Researcher: The target is a LytTR family transcriptional regulator from Spirosomataceae, possibly a single domain of it: MNNQPLVHVGGRKKFCPSEIILLESDINYTRLHFTDGSMLLTATNLGTLESRFSSFNFFRPNRSCIINLDFMTNYEEETGSIKMENNDTIQISRRRVKPFINFSNKYFNRI

The starting nanobody is: QVQLVESGGGLVQPGRSLRLSCAASGYTGTPRAMAWYRQAPGKQRELVASIFDTGRTYYADSVKGRFTISRDNGKNTVYLQMNSLKPEDTAVYYCNVIISPYWGQGTQVTVSS

This is the structural model for those sequences.
Amino acid sequence: MNNQPLVHVGGRKKFCPSEIILLESDINYTRLHFTDGSMLLTATNLGTLESRFSSFNFFRPNRSCIINLDFMTNYEEETGSIKMENNDTIQISRRRVKPFINFSNKYFNRI
Amino acid sequence: QVQLVESGGGLVQPGRSLRLSCAASGYTGTPRAMAWYRQAPGKQRELVASIFDTGRTYYADSVKGRFTISRDNGKNTVYLQMNSLKPEDTAVYYCNVIISPYWGQGTQVTVSS
Repeated sequence: MNNQPLVHVGGRKKFCPSEIILLESDINYTRLHFTDGSMLLTATNLGTLESRFSSFNFFRPNRSCIINLDFMTNYEEETGSIKMENNDTIQISRRRVKPFINFSNKYFNRI
Repeated sequence: QVQLVESGGGLVQPGRSLRLSCAASGYTGTPRAMAWYRQAPGKQRELVASIFDTGRTYYADSVKGRFTISRDNGKNTVYLQMNSLKPEDTAVYYCNVIISPYWGQGTQVTVSS
């Protein structure tokens, strides 16, 4: 059973983290991509949202995106590409590769 | 040493069913998510279905309603029940833990009249 608390994303709106596939910068806004295929724009910046989602399985692979590991389908080491269930491809920055691998192994593999 | 052993593939006629099994060893605990992928000749490997330790599942649109993924909680075993098989399902099927570089040999599924 999913008992995750709701997280505020701006505009007095809040959502369960399990509804969100990824967040991305969109000029002066942050765009949230939901599991039902819908999107939401909020004026709340990506860094603030990163902090609000910090106790959940979200990771920031670059300056423009935060991904939910529950919806990652693949990682291609050669290209640095992360693929998400909504078919978005996210490029991980060089400095984030080691933190990403450590975070993902702790989350997925429990090795 | 991580090992993944897929089984249950075969040659079947369209409309029939197969059940795939995967035994994963070499993990010290229960992986958060396990998944089935498939690769048809000349195509890239694609996600078919995934299941989390919480029971959450995901299915590719092409198999939704026909395939069912399941796992034995507390064990590193995952299953794929494939009903109403179509020629388009012909592929080598692999199980894996998401993001893991370790792959088994896979199990061939061929759907042909």

How does it sit?

Modeller: The structures and binding outcomes here all come from prediction, not measurement. Numbering is sequential along each chain. The binder's R32, A33, F52, I98 and I99 surround F108 on a target helix. In CDR2, R56 forms a salt bridge with target E85, while framework L47 rests on target T73.

Researcher: What does F52R do?

Modeller: F52 in CDR2 lies against target D70 and F108. The change is predicted to strengthen binding and enters the working design. Arginine still touches D70 and adds hydrogen bonds to the target backbone at L69, D70 and M72. This loop probably offers carbonyl oxygens that a phenyl ring cannot satisfy.

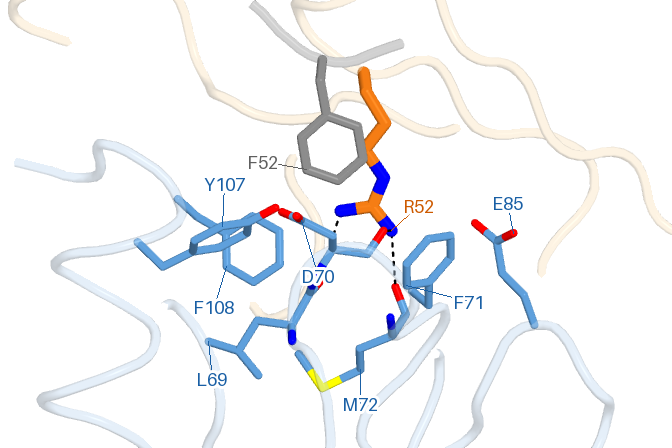
F52R near target L69, D70 and M72, with the old side chain gray, the new one orange and target residues blue. Throughout, dashed lines are the polar contacts of just the one model drawn; the text follows the consensus of the predictions, so the two can differ.

Researcher: And Y27W, in CDR1?

Modeller: Y27 leans on target R110. Predicted binding is essentially unchanged, so tyrosine stays. Tryptophan instead touches and hydrogen-bonds to target N109, apparently an even trade.

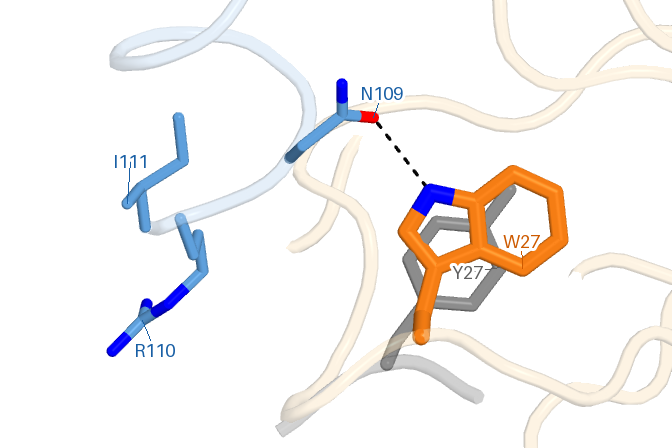
Y27W beside target N109, R110 and I111.

Researcher: What about G26S+R56F+I98R?

Modeller: G26 grazes target I111, and I98 contacts target F108. R56 touches target F71, bonds to the D70 backbone and pairs with E85. The calculation strongly disfavors this mutant and finds no reliable placement for it. Losing the salt bridge or putting a charge beside F108 could be responsible.

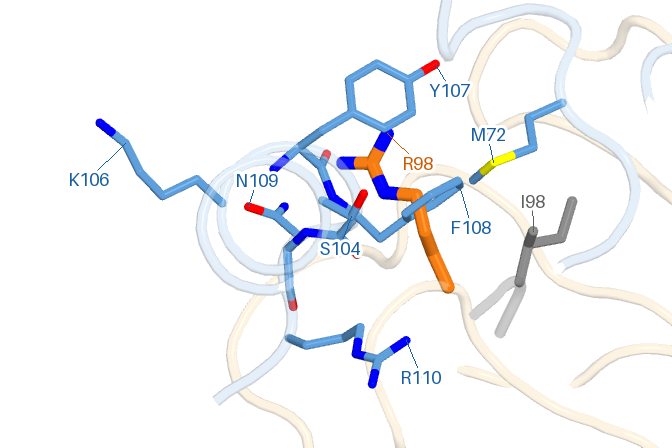
I98R overlaid on the earlier pose, near target Y107, F108 and R110.

Researcher: How does Y27G+R52L+S100Q fare?

Modeller: Y27 contacts target R110, which binder S100 only brushes, and R52 bonds to the target loop. The mutant is predicted to destabilize the complex greatly, leaving its arrangement uncertain. Leucine cannot supply arginine's hydrogen bonds, though the other changes may matter too.

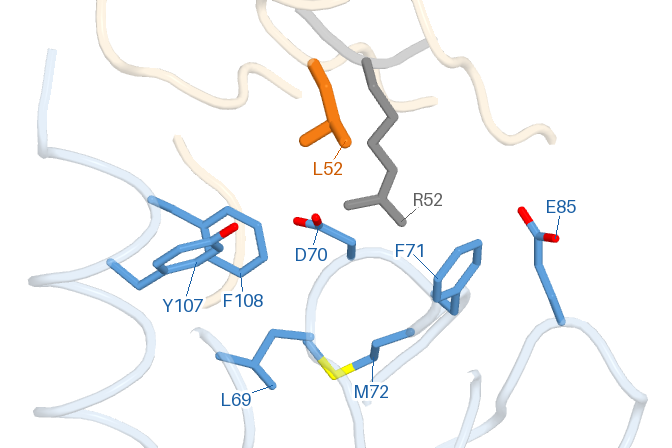
R52L with target L69, D70 and M72.

Researcher: And Y27W+Y58E+S100T?

Modeller: Binder Y27 and S100 lie by target R110, and Y58 covers target T73 and E85. Predicted binding is far weaker, with no dependable pose. Since Y27W alone is neutral, one suspect is glutamate repelling target E85.

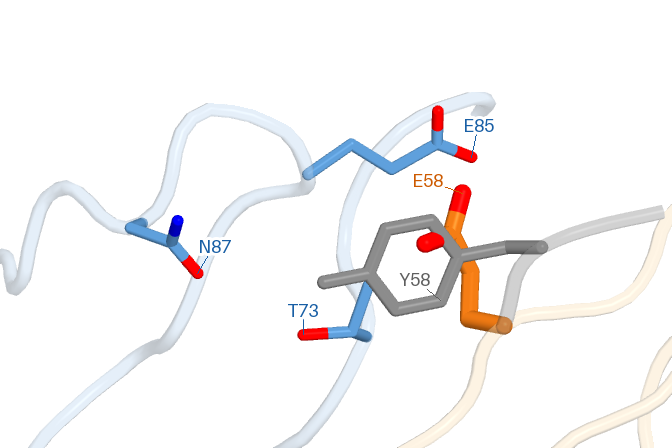
Y58E near target T73, E85 and N87.

Researcher: What happens with R52I+S100F?

Modeller: R52 bonds to the target backbone, and S100 skims target R110. The pair is heavily disfavored by the calculation, and no trustworthy contacts emerge. Removing the hydrogen-bond donors at 52 is a plausible cause, but the bulky phenylalanine could contribute.

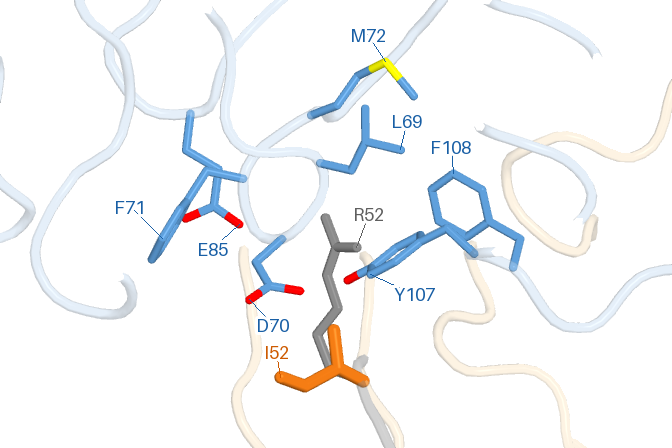
R52I laid onto the earlier pose, beside target L69, D70 and M72.

Researcher: And R52V+R56K+V97I?

Modeller: Both arginines engage the target loop around D70, R56 also pairs with target E85, and V97 now touches target R110. The mutant is predicted to weaken binding sharply, without a clear docking position. Lysine keeps the charge at 56, but both guanidinium groups are gone, which probably loosens the hold on the loop.

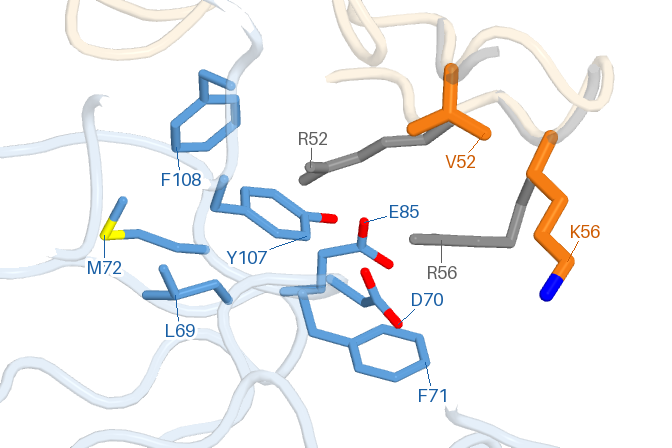
R52V+R56K on the earlier pose, with target D70, F71 and E85.

Researcher: What does S100T do alone?

Modeller: S100, in CDR3, hardly reaches target R110. The calculation is about indifferent, so serine stays. Threonine makes no lasting target contact. That adds suspicion to Y58E in the earlier triple, since both its companions are neutral individually.

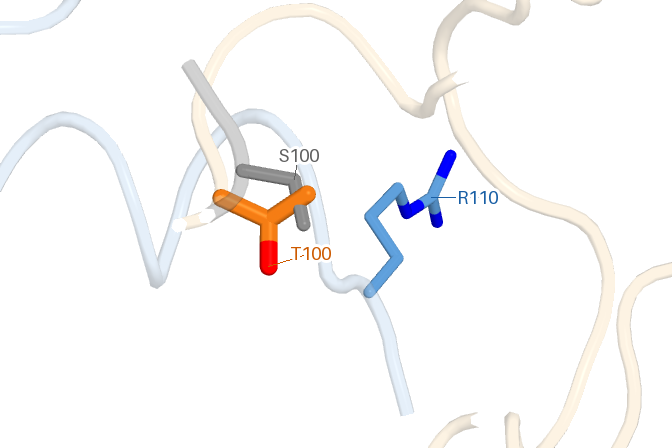
S100T and target R110.

Researcher: How about R52I+I99L?

Modeller: R52 holds the target loop. I99 sits among target Y75, F100, I101, S104 and F108, with its backbone bonded to R110. The pair is predicted to destabilize the complex severely, and its pose is unresolved. That resembles the other mutants with an aliphatic residue at 52, so it says little about leucine at 99.

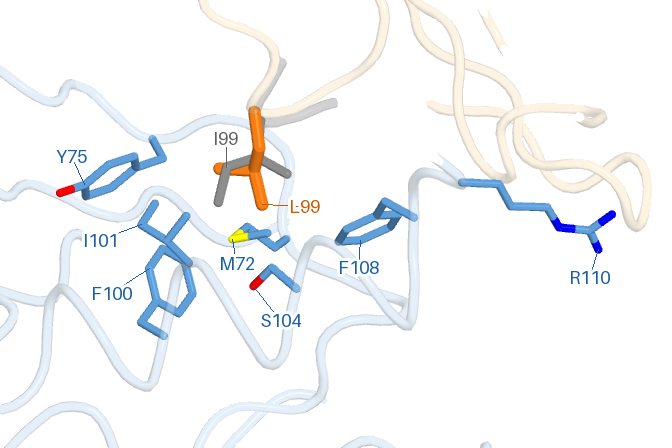
I99L among target Y75, F100, I101 and F108.

Researcher: And I99F?

Modeller: This replaces the same isoleucine in that largely hydrophobic patch. It is favored by the calculation and joins R52 in the working design. The ring keeps those packing partners and adds target M72 and N105, probably filling the space better. Elsewhere, binder Y37 meets target N74, while Y58 leaves target T73 and bonds to the E85 backbone.

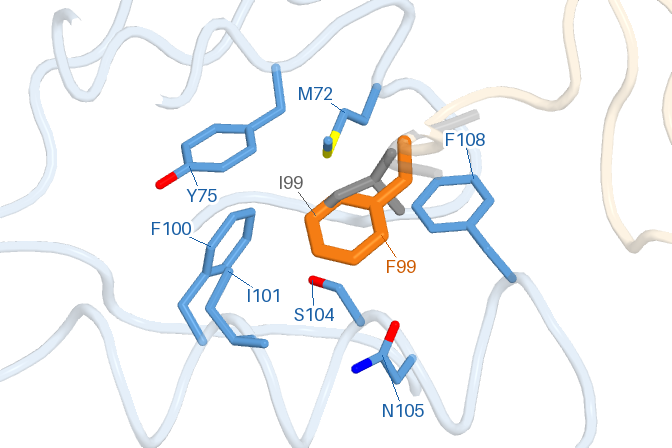
I99F with target M72, Y75, N105 and F108.

Researcher: What about R32V+I98A+F99I?

Modeller: All three touch target F108. R32 also contacts target Y107, bonds backbone to backbone with F108 and lies near R110, while I98 reaches target T73. Binding is predicted to weaken greatly, with no credible pose. Shrinking these side chains together may strip too much packing from F108.

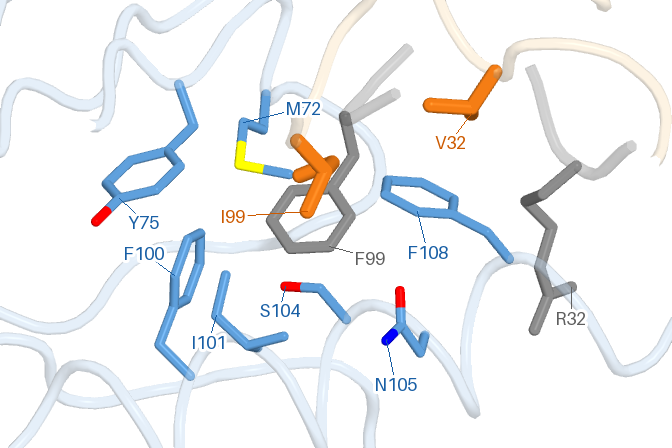
F99I and R32V near target M72, Y75 and F108.

Researcher: And A33Y+Y58N+I98N?

Modeller: A33 touches target F108, Y58 engages target E85, and I98 contacts target T73 and F108. The mutant is predicted to stabilize the complex, and all three changes carry forward.

The binder shifts. Y33 lies on target T73 and bonds to its backbone, N58 also touches T73, and N98 stays on F108 while its backbone bonds to target R110. Binder Y37 moves its hydrogen bond from the T73 backbone to target N74. R52 trades a salt bridge with target E85 for a bond to Y107, and F99 leaves target F100. Better polar pairing along the target strand may explain the gain, but no single change can be credited.

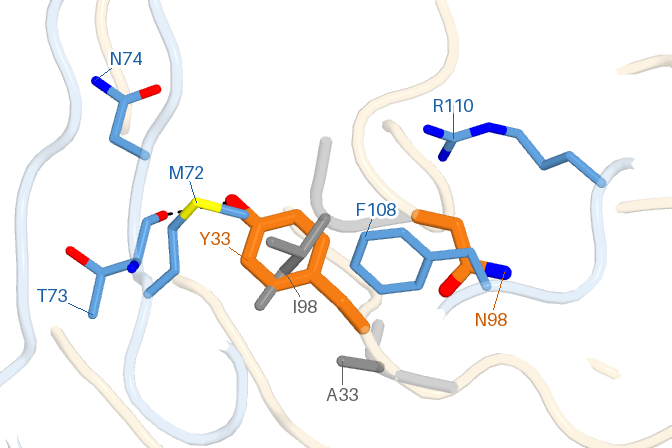
I98N and A33Y with target T73, N74, F108 and R110.

Researcher: What does R52F+N58Y+F99I do?

Modeller: R52 now bonds to target Y107 and the L69 and M72 backbone, N58 touches target T73, and F99 contacts target M72, T73, N74 and F108. Restoring the starting residues is strongly disfavored by the calculation, and placement becomes uncertain. It undoes two individually favored changes, which likely accounts for much of the loss.

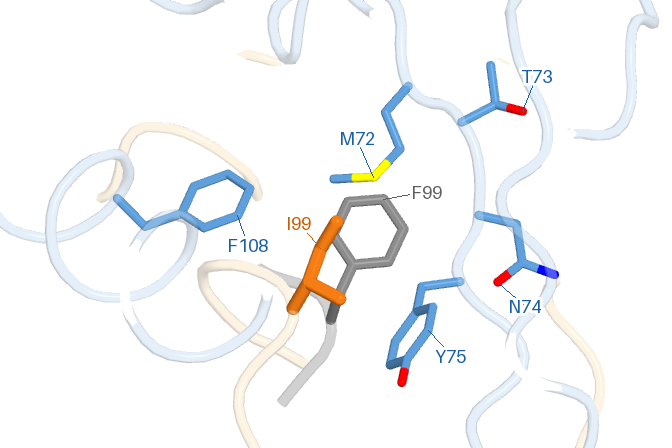
F99I beside target M72, T73, N74 and F108.

Researcher: And G29S+R32I, in CDR1?

Modeller: G29 has no consistent target contact. R32 pairs with target D70, rests on Y107 and F108, and bonds to the Y107 backbone. The mutant is predicted to strengthen binding and becomes the working design.

I32 nestles against target Y107, F108 and R110, while S29 just grazes R110. That target arginine gains a salt bridge with binder D53 and bonds to the backbone of binder T30 instead of N98. Removing a nearby positive charge may let it settle there, although the two changes are not separated.

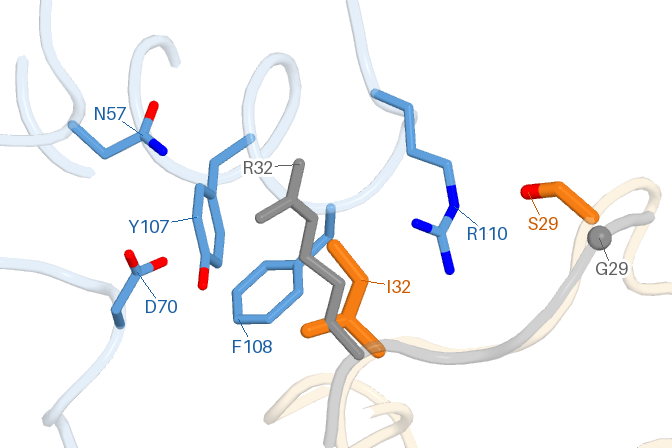
G29S+R32I near target D70, Y107, F108 and R110.

Researcher: How does Y33R+F99I compare?

Modeller: Y33 lies on target T73 and bonds to its backbone, and F99 spans target M72 through Y75 plus F108. The pair is predicted to weaken binding. Arginine keeps the hydrogen bond, but neither new side chain packs against T73, and binder T30 loses its bond to target R110. The rings probably cover this strand better.

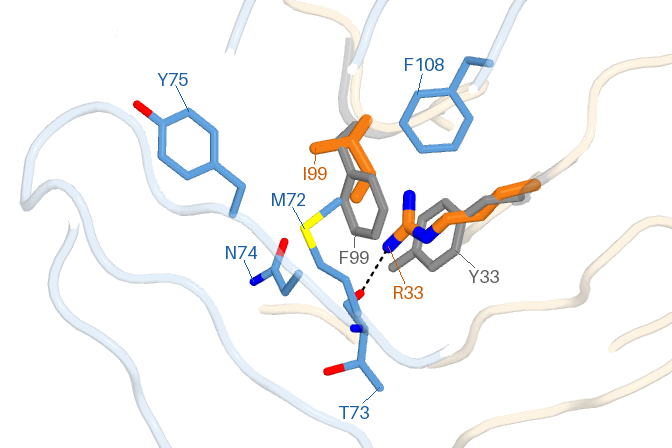
Y33R+F99I with target M72, T73, N74, Y75 and F108.

Researcher: What about R56N?

Modeller: R56 lies against target F71 and E85, forming a salt bridge with the latter. The change is predicted to destabilize the complex greatly. Asparagine hydrogen-bonds to E85 but loses the charge pairing and F71 contact, and binder Y37 stops packing against target N74. Both reach and charge appear useful here.

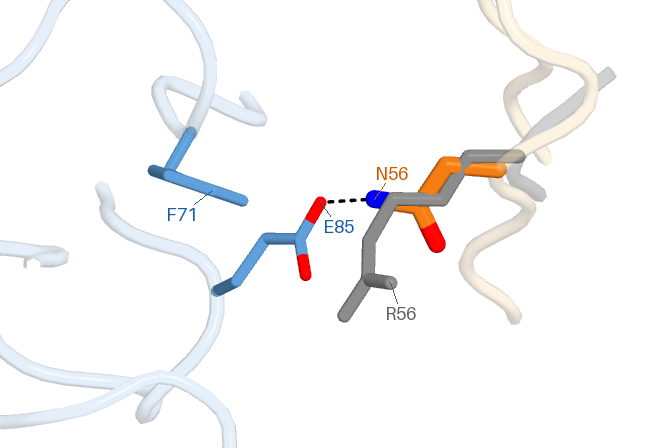
R56N beside target F71 and E85.

Researcher: And S29D+P31L?

Modeller: Both old residues only skim target R110. The pair is disfavored by the calculation. D29 brushes target F108, N109 and I111, L31 finds no steady partner, and R110 loses its links to binder T30 and D53. These positions may help shape CDR1 to receive R110.

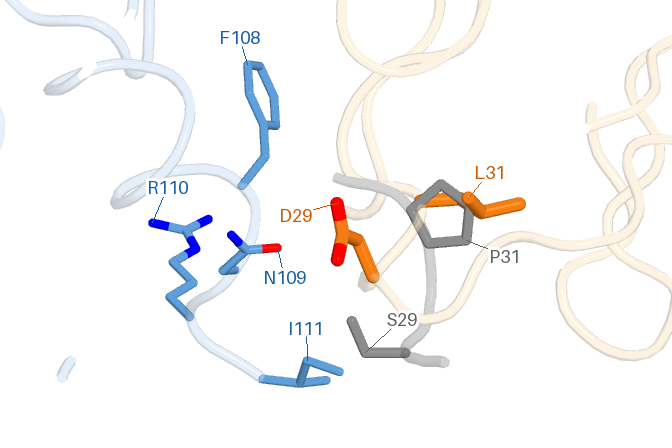
S29D+P31L near target F108, N109, R110 and I111.

Researcher: What does T30S do?

Modeller: T30 bonds through its backbone to target R110. Predicted binding stays about level, and threonine is kept. Serine makes the same bond, presumably because it does not need threonine's methyl group.

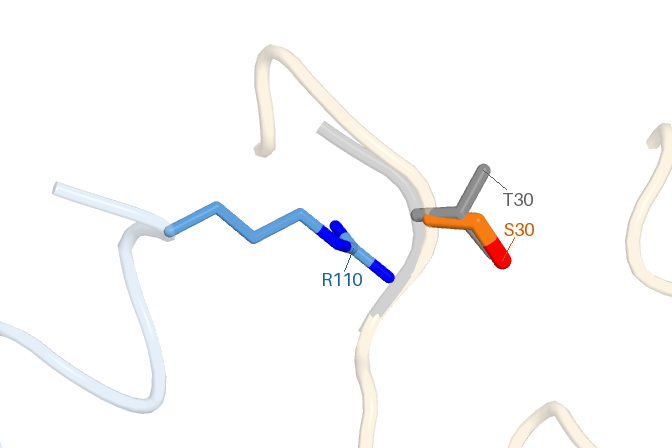
T30S with target R110.

Researcher: And R56L+N58Y+P101L?

Modeller: R56 engages target F71 and E85, N58 touches target T73, and binder P101 scarcely reaches target E77. The mutant is predicted to weaken binding greatly. L56 keeps the packing without the salt bridge, Y58 touches T73 and bonds to target N87, and L101 rests on E77. Target R110 abandons binder T30, I32 and D53 for the N98 backbone. The lost salt bridges probably outweigh the added contacts.

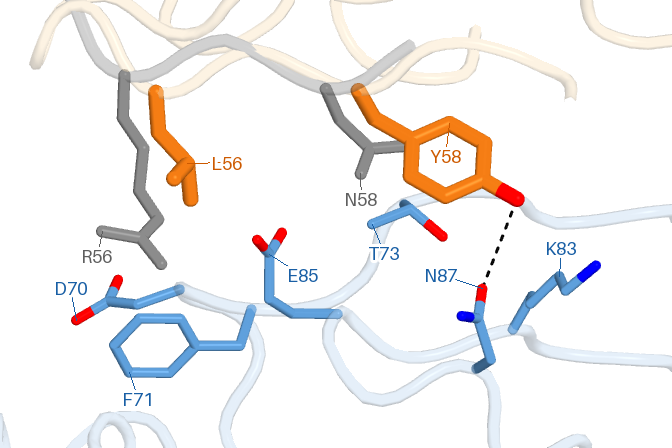
R56L and N58Y near target F71, T73, E85 and N87.

Researcher: Which design is best overall?

Modeller: The one carrying G29S+R32I+A33Y+F52R+Y58N+I98N+I99F. The calculation favors it far above the start and places it confidently. Its sequence is: QVQLVESGGGLVQPGRSLRLSCAASGYTSTPIYMAWYRQAPGKQRELVASIRDTGRTNYADSVKGRFTISRDNGKNTVYLQMNSLKPEDTAVYYCNVNFSPYWGQGTQVTVSS

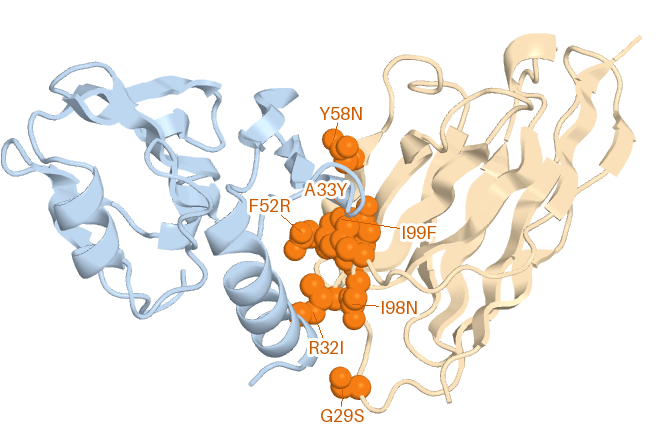
The final complex, with the target pale blue, the binder pale orange and side chains that differ from the start as orange spheres.

Researcher: What does this target want from a binder?

Modeller: The predictions favor arginine at binder position 52 to hydrogen-bond to the target loop's backbone, arginine at 56 to reach target F71 and E85, and phenylalanine at 99 against target M72, Y75 and F108. Single changes support each of these.

With less certainty about individual contributions, they favor tyrosine at 33 and asparagine at 58 on target T73, and isoleucine at 32 and asparagine at 98 beside target F108. They also favor letting target R110 meet binder D53 and the backbone at 30, where serine serves about as well as threonine.

They argue against a short, neutral side chain at 56. On the evidence of combined changes, they also argue against hydrophobic residues at 52, a negative charge at 58, shrinking several side chains around target F108 at once, and CDR1 changes that dislodge target R110.